Designing a minibinder against nonribosomal peptide synthetase ecdA

Target sequence: MTPMEEFSTFTWMDLSEPPEWNDVEACIKFLGEKGVVIDDVKCFDQVTNLKRFTERCNRDEEFSGLQVHQKWTKYFEKAKSIACYLELLNIAQFVFALSSHNANVERVSH

Starting binder: PPPPPPRSAAEARELLQIMRTVMGVLQAAIEVIEREGPDEDEEELKDILKRLLERFKEIARELLQ

Co-folded model of the target and the binder:
Amino acid sequence: MTPMEEFSTFTWMDLSEPPEWNDVEACIKFLGEKGVVIDDVKCFDQVTNLKRFTERCNRDEEFSGLQVHQKWTKYFEKAKSIACYLELLNIAQFVFALSSHNANVERVSH
Amino acid sequence: PPPPPPRSAAEARELLQIMRTVMGVLQAAIEVIEREGPDEDEEELKDILKRLLERFKEIARELLQ
């Protein structure tokens, strides 16, 4: 199994297209298999909000040309509290941890 | 017989690109949390995110050697 196959469900985070729940749900399922629990009810609400935001903003070519962190900054700036995006941050944190672990395991196994 | 193929440079590059994408999300969150004056829970989250950013810098530094 290649790292790309394992992590293909995370590419929605670059916001090049509006995220779809099916892709995020696949992320949650993968994380669950690794023992990470994401609150899928809260996450669904947060993804729905992110999707609407991205659909609206992708009509603007200036937004489409932004870097990933710039797109997320604009999204987070509109939130009234961290609770509005906390599950999305949880996914990002654990995806990073798993990505770095896979890199380390390949290094150490030899 | 030929040696087993190494894990491709393309696969390693894809993994690093996913990590870079994710770090973009975490960078954005840190910036917004700092602007808004975090409470105790947000301060703890910010510390976790900063530690992940430092881990990314270390991984990138080692790979560039």

All structures and outcomes here come from computation, so they are plausible predictions that remain untested by experiment.

True or false: with A28N and A29I, the binder is predicted to bind less well than the starting design.

Result: True, by a wide margin. These first-helix alanines sit against the target, Ala28 on Trp72, Thr73 and Phe76, and Ala29 on Phe76 and Leu89. The variant has no reliable placement, perhaps because one or both larger side chains cannot fit. The starting design remains the current lead.

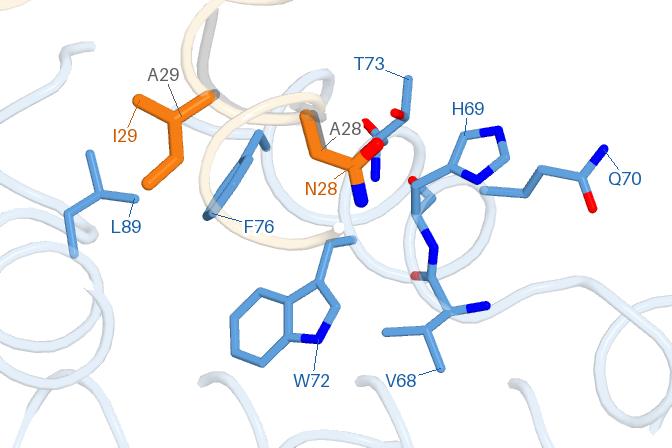
A28N and A29I laid onto the earlier pose near target Trp72, Phe76 and Leu89, with old side chains gray, new ones orange and target residues blue. These views use one predicted model apiece and draw its polar contacts as dashes; the text follows the consensus of the predictions, so the two can differ.

Is the predicted effect of E14A and V25A on affinity positive, negative or null?

Result: Strongly negative. In the current lead, Glu14 touches target Met4, while Val25 nestles among target Trp72, Phe76 and Ala92. The variant finds no dependable binding position. Shrinking Val25 may leave a hydrophobic cavity, though the replacements cannot be judged separately.

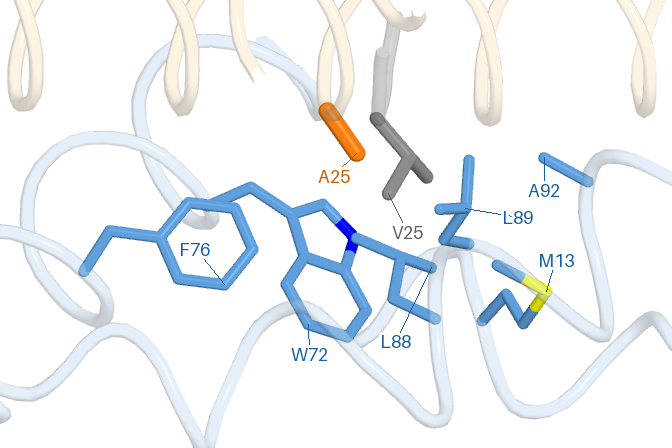
V25A beside target Trp72, Phe76 and Ala92.

Should L49E be avoided?

Result: Yes, predicted binding drops. Leu49, on the binder's second helix, rests against target Gln93. With glutamate there, the binder shifts and Glu49 meets target Ile82, which binder Glu42 no longer touches. A charged group probably suits this position less well than a hydrocarbon.

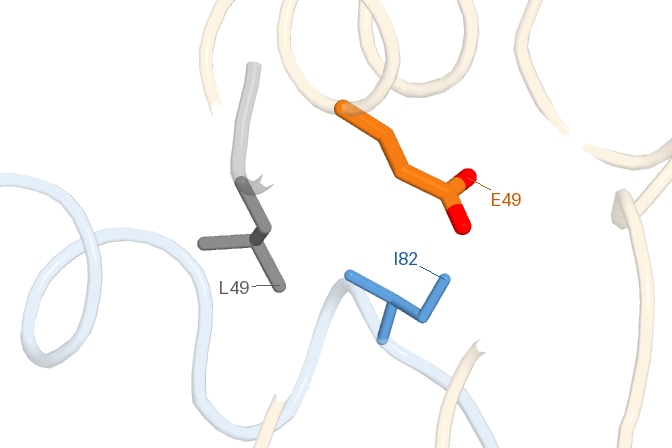
L49E near target Ile82, with the old binder laid onto the new pose.

True or false: E11G leaves the binder with lower predicted affinity than the current lead.

Result: True. Glu11, early in the first helix, leans on target Pro3. Glycine makes no lasting contact, and binder Ile33 also loses target Ile82. Besides lacking a side chain, glycine may loosen the helix.

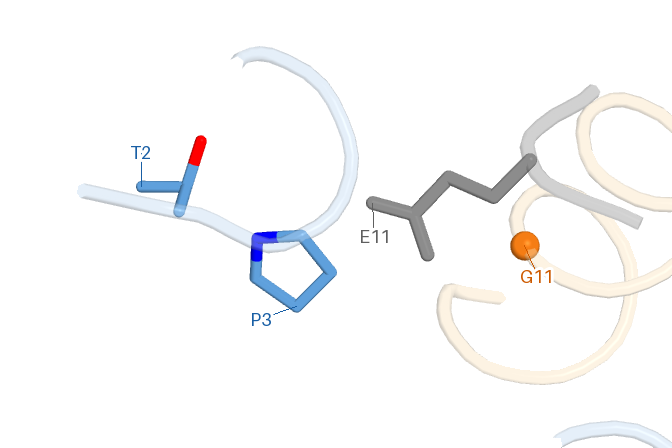
E11G near target Thr2 and Pro3.

Do T21V and L45T have a positive, negative or null effect on modelled affinity?

Result: Negative. Val21 keeps threonine's contacts with target Met13 and Asp14 and adds Val68. Thr45 still touches target Ile82, but binder Leu49 loses target Gln93. Trading leucine for a small polar residue could be the cost, although neither replacement is tried alone.

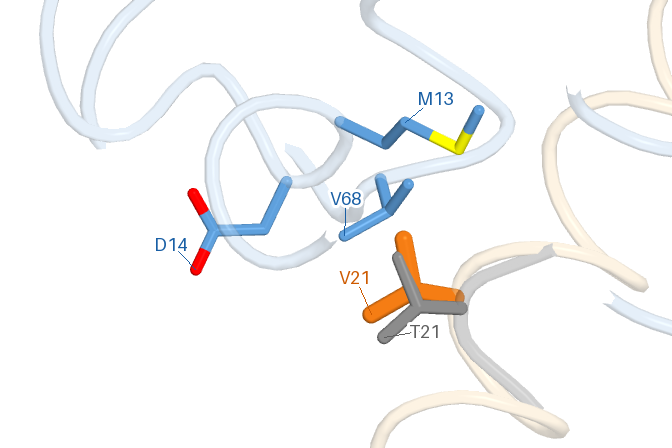
T21V with target Met13, Asp14 and Val68.

Is V32H a replacement to avoid?

Result: Yes, binding is expected to weaken. Val32 lies against target Thr73, Phe76 and Glu77. Histidine forms hydrogen bonds to target Tyr85 and the Phe76 backbone but gives up Thr73 and Glu77, and binder Val25 loses Phe76. The new bonds apparently do not repay the lost packing.

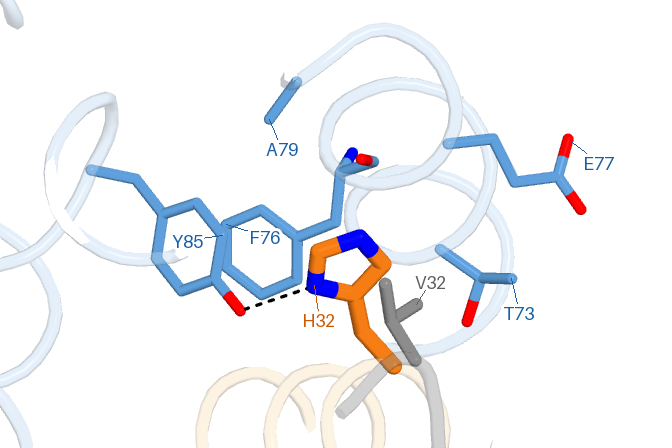
V32H among target Thr73, Phe76, Glu77 and Tyr85.

True or false: with V32S, modelled binding falls below that of the current lead.

Result: True, far below. Serine replaces the valine that covers target Thr73, Phe76 and Glu77, and the binder no longer docks convincingly. With both a larger and a smaller polar residue faring worse, this position seems to favor compact hydrophobic packing.

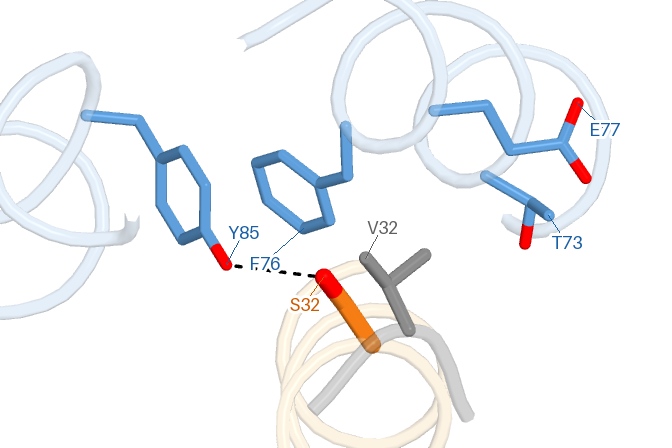
V32S beside target Thr73, Phe76 and Glu77.

Is the computed effect of A28S and L45F on affinity positive, negative or null?

Result: Negative, and large. Serine adds a hydroxyl where Ala28 meets target Trp72, Thr73 and Phe76, while phenylalanine adds bulk where Leu45 meets target Ile82. No trustworthy complex emerges, and either replacement could be responsible.

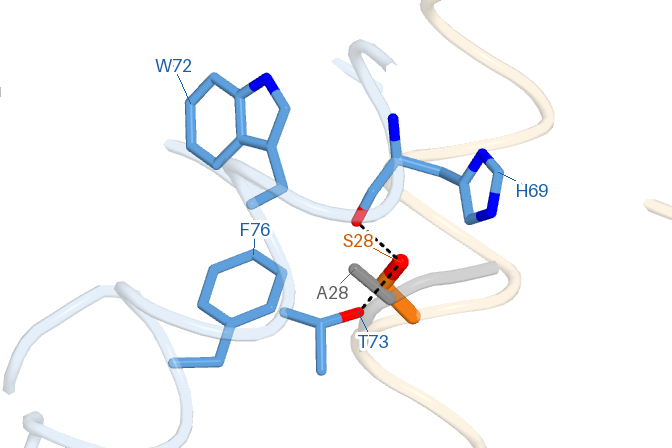
A28S with target His69, Trp72, Thr73 and Phe76.

Should the pairing of L15E and V22F be avoided?

Result: Yes, predicted binding falls sharply. Leu15 contacts target Phe7, and Val22 fits against target Ala92, Val95 and Phe96. The variant's placement is uncertain. A charge beside an aromatic ring, crowding at position 22, or both might explain this.

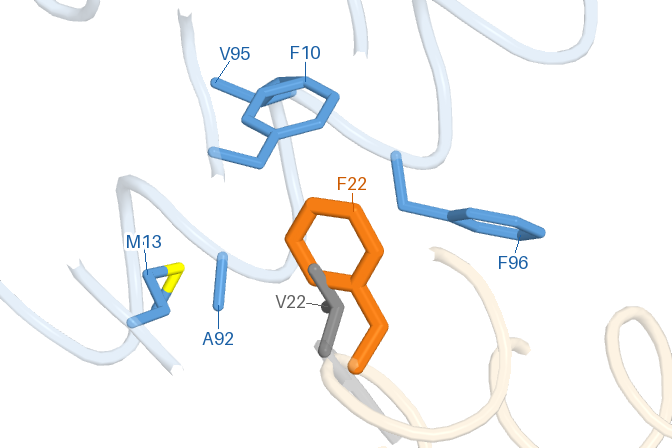
V22F near target Ala92, Val95 and Phe96.

True or false: E11P with A28L is expected to bind less well than the current lead.

Result: True, much less well. Glu11 touches target Pro3 and Ala28 faces target Trp72, Thr73 and Phe76, but the variant settles into no credible arrangement. Proline can disrupt a helix, and leucine may overfill alanine's space.

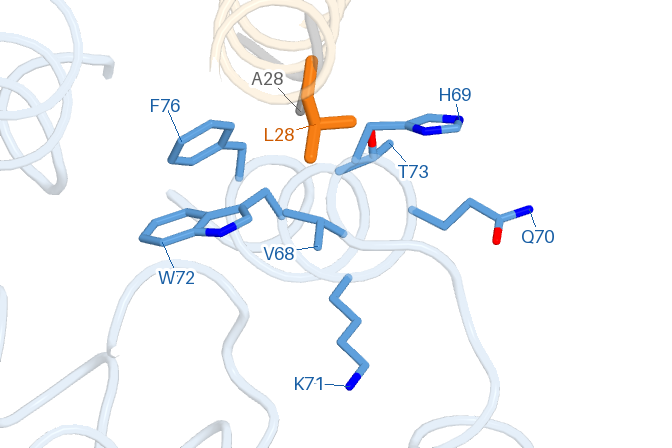
A28L laid onto the earlier pose near target Trp72, Thr73 and Phe76.

Is the effect of T21I on predicted affinity positive, negative or null?

Result: Positive, and this variant becomes the current lead. Ile21 touches target Met13 and Asp14, just as threonine does, so the contacts alone do not explain the gain. A larger nonpolar side chain may cover the methionine better. This also hints that L45T accounts for the earlier decline with T21V, though valine need not behave like isoleucine.

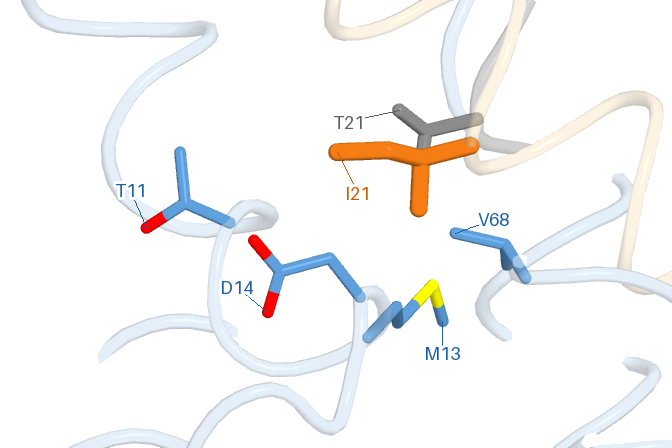
T21I with target Met13, Asp14 and Val68.

Should Q27H together with A28G be avoided?

Result: Yes, modelled binding drops steeply. His27 keeps glutamine's contact with target His69, but Gly28 only grazes His69, Trp72, Thr73 and Phe76, which alanine contacts in the current lead. Binder Leu15 and Ile18 also lose target Phe7 and Thr11, respectively. The missing methyl group is the likelier cause, though it is not isolated.

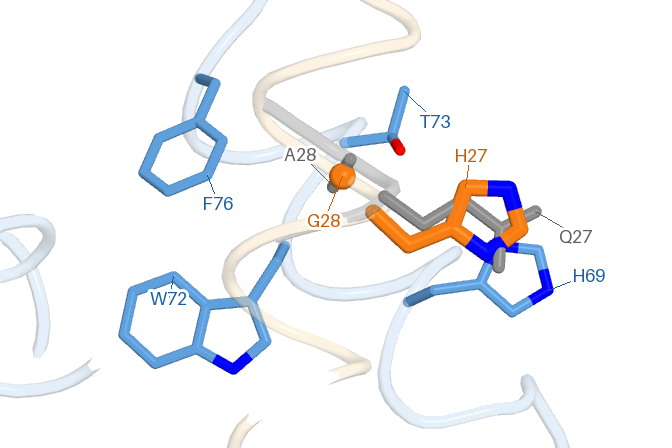
Q27H and A28G facing target His69, Trp72, Thr73 and Phe76.

True or false: with V22L and L52N, the binder is predicted to bind less well than the current lead.

Result: False; predicted binding improves, and both replacements join T21I in the current lead. Val22 reaches target Ala92 and Val95 in the T21I design, and leucine extends to Phe96 as well. On the second helix, Asn52 hydrogen-bonds to target Gln93 where leucine merely rests against it, and binder Leu26 now touches Gln93 too. Fuller packing and the polar pairing may both contribute.

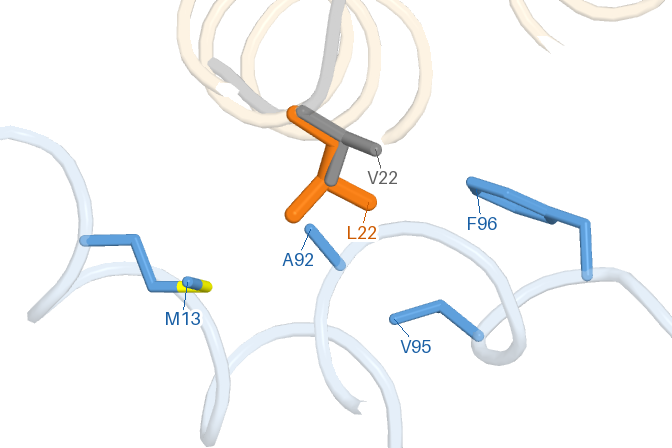
V22L with target Ala92, Val95 and Phe96.

Does L22I have a positive, negative or null effect on computed affinity?

Result: Negative. Isoleucine keeps target Ala92 and Phe96 but misses Val95, while binder Leu15 loses target Met4 and binder Leu26 loses target Gln93. The two side chains are isomers, so shape probably matters: leucine branches farther from the backbone.

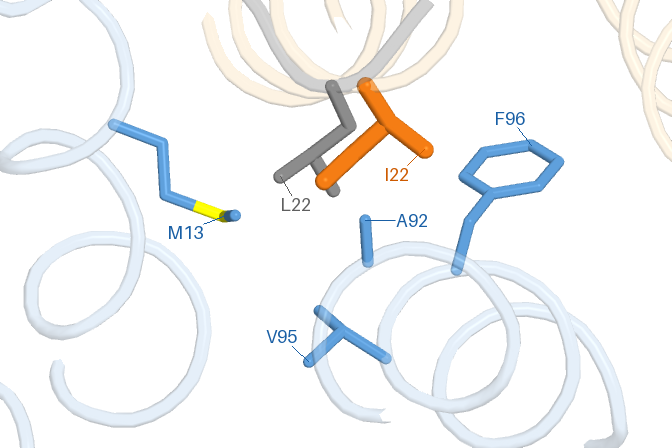
L22I beside target Ala92, Val95 and Phe96.

Should L15A be avoided?

Result: Yes, expected binding declines. In the current lead, Leu15 spans target Met4, Phe7 and Phe96, whereas alanine reaches only Phe7. This hydrophobic cluster appears to need the longer side chain.

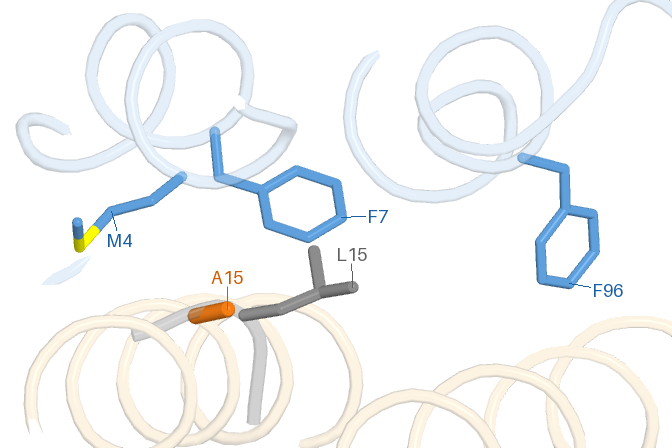
L15A with target Met4, Phe7 and Phe96.

True or false: L22F and F56L give weaker predicted binding than the current lead.

Result: True. Phe22 gains target Phe10 and Met13 and keeps Ala92 and Val95, but leaves Phe96, as does binder Leu15. On the second helix, Leu56 keeps target Phe96 but loses the contacts that phenylalanine makes with Gln93 and Val105. Either replacement may weaken packing around Phe96.

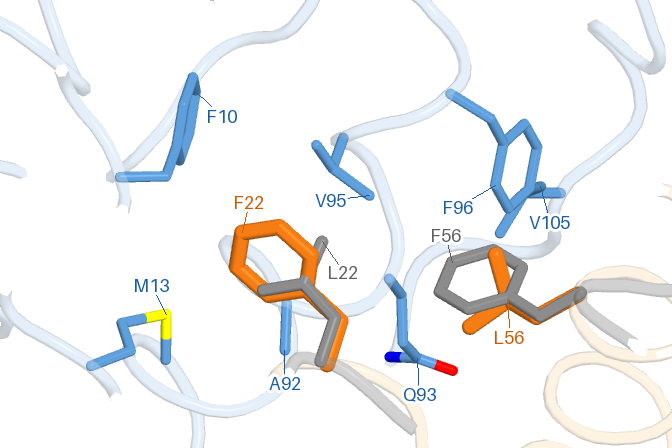
L22F and F56L among target Phe10, Met13, Gln93, Phe96 and Val105.

The best design overall carries T21I, V22L and L52N, and is predicted to bind far better than the starting binder, with a confidently modelled interface.

Final binder: PPPPPPRSAAEARELLQIMRILMGVLQAAIEVIEREGPDEDEEELKDILKRNLERFKEIARELLQ

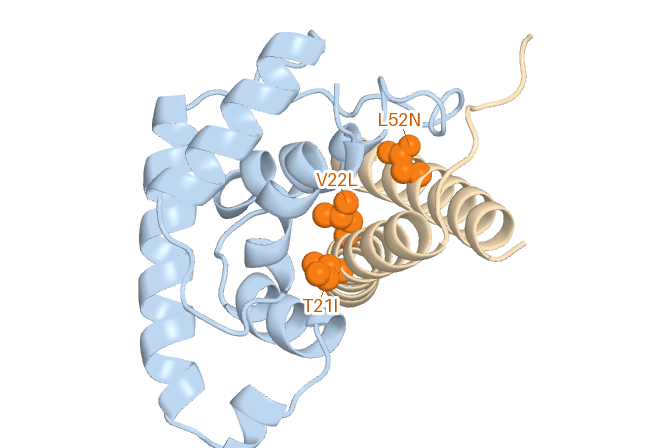
The whole final complex, with the target pale blue, the binder pale orange and side chains that differ from the start as orange spheres.

The predictions favor a largely hydrophobic first helix with closely fitted side chains. Leucines at binder positions 15 and 22 meet the target patch formed by Met4, Phe7, Ala92, Val95 and Phe96, and isoleucine at 21 covers target Met13. Around target Trp72 and Phe76, the preferred binder residues are compact: Val25, Ala28, Ala29 and Val32. Every variant altering Ala28 fares far worse, though each carries a second replacement.

On the second helix, the favored design places Leu45 against target Ile82, Leu49 against Leu89 and Gln93, and Phe56 against Phe96 and Val105. Its polar links are a hydrogen bond from binder Asn52 to target Gln93 and salt bridges, not probed by any replacement, from binder Arg35 and Arg51 to target Glu77 and Glu106, respectively.

The clearest things the predictions disfavor in the binder are glycine at 11, alanine at 15, isoleucine at 22, polar residues at 32 and glutamate at 49.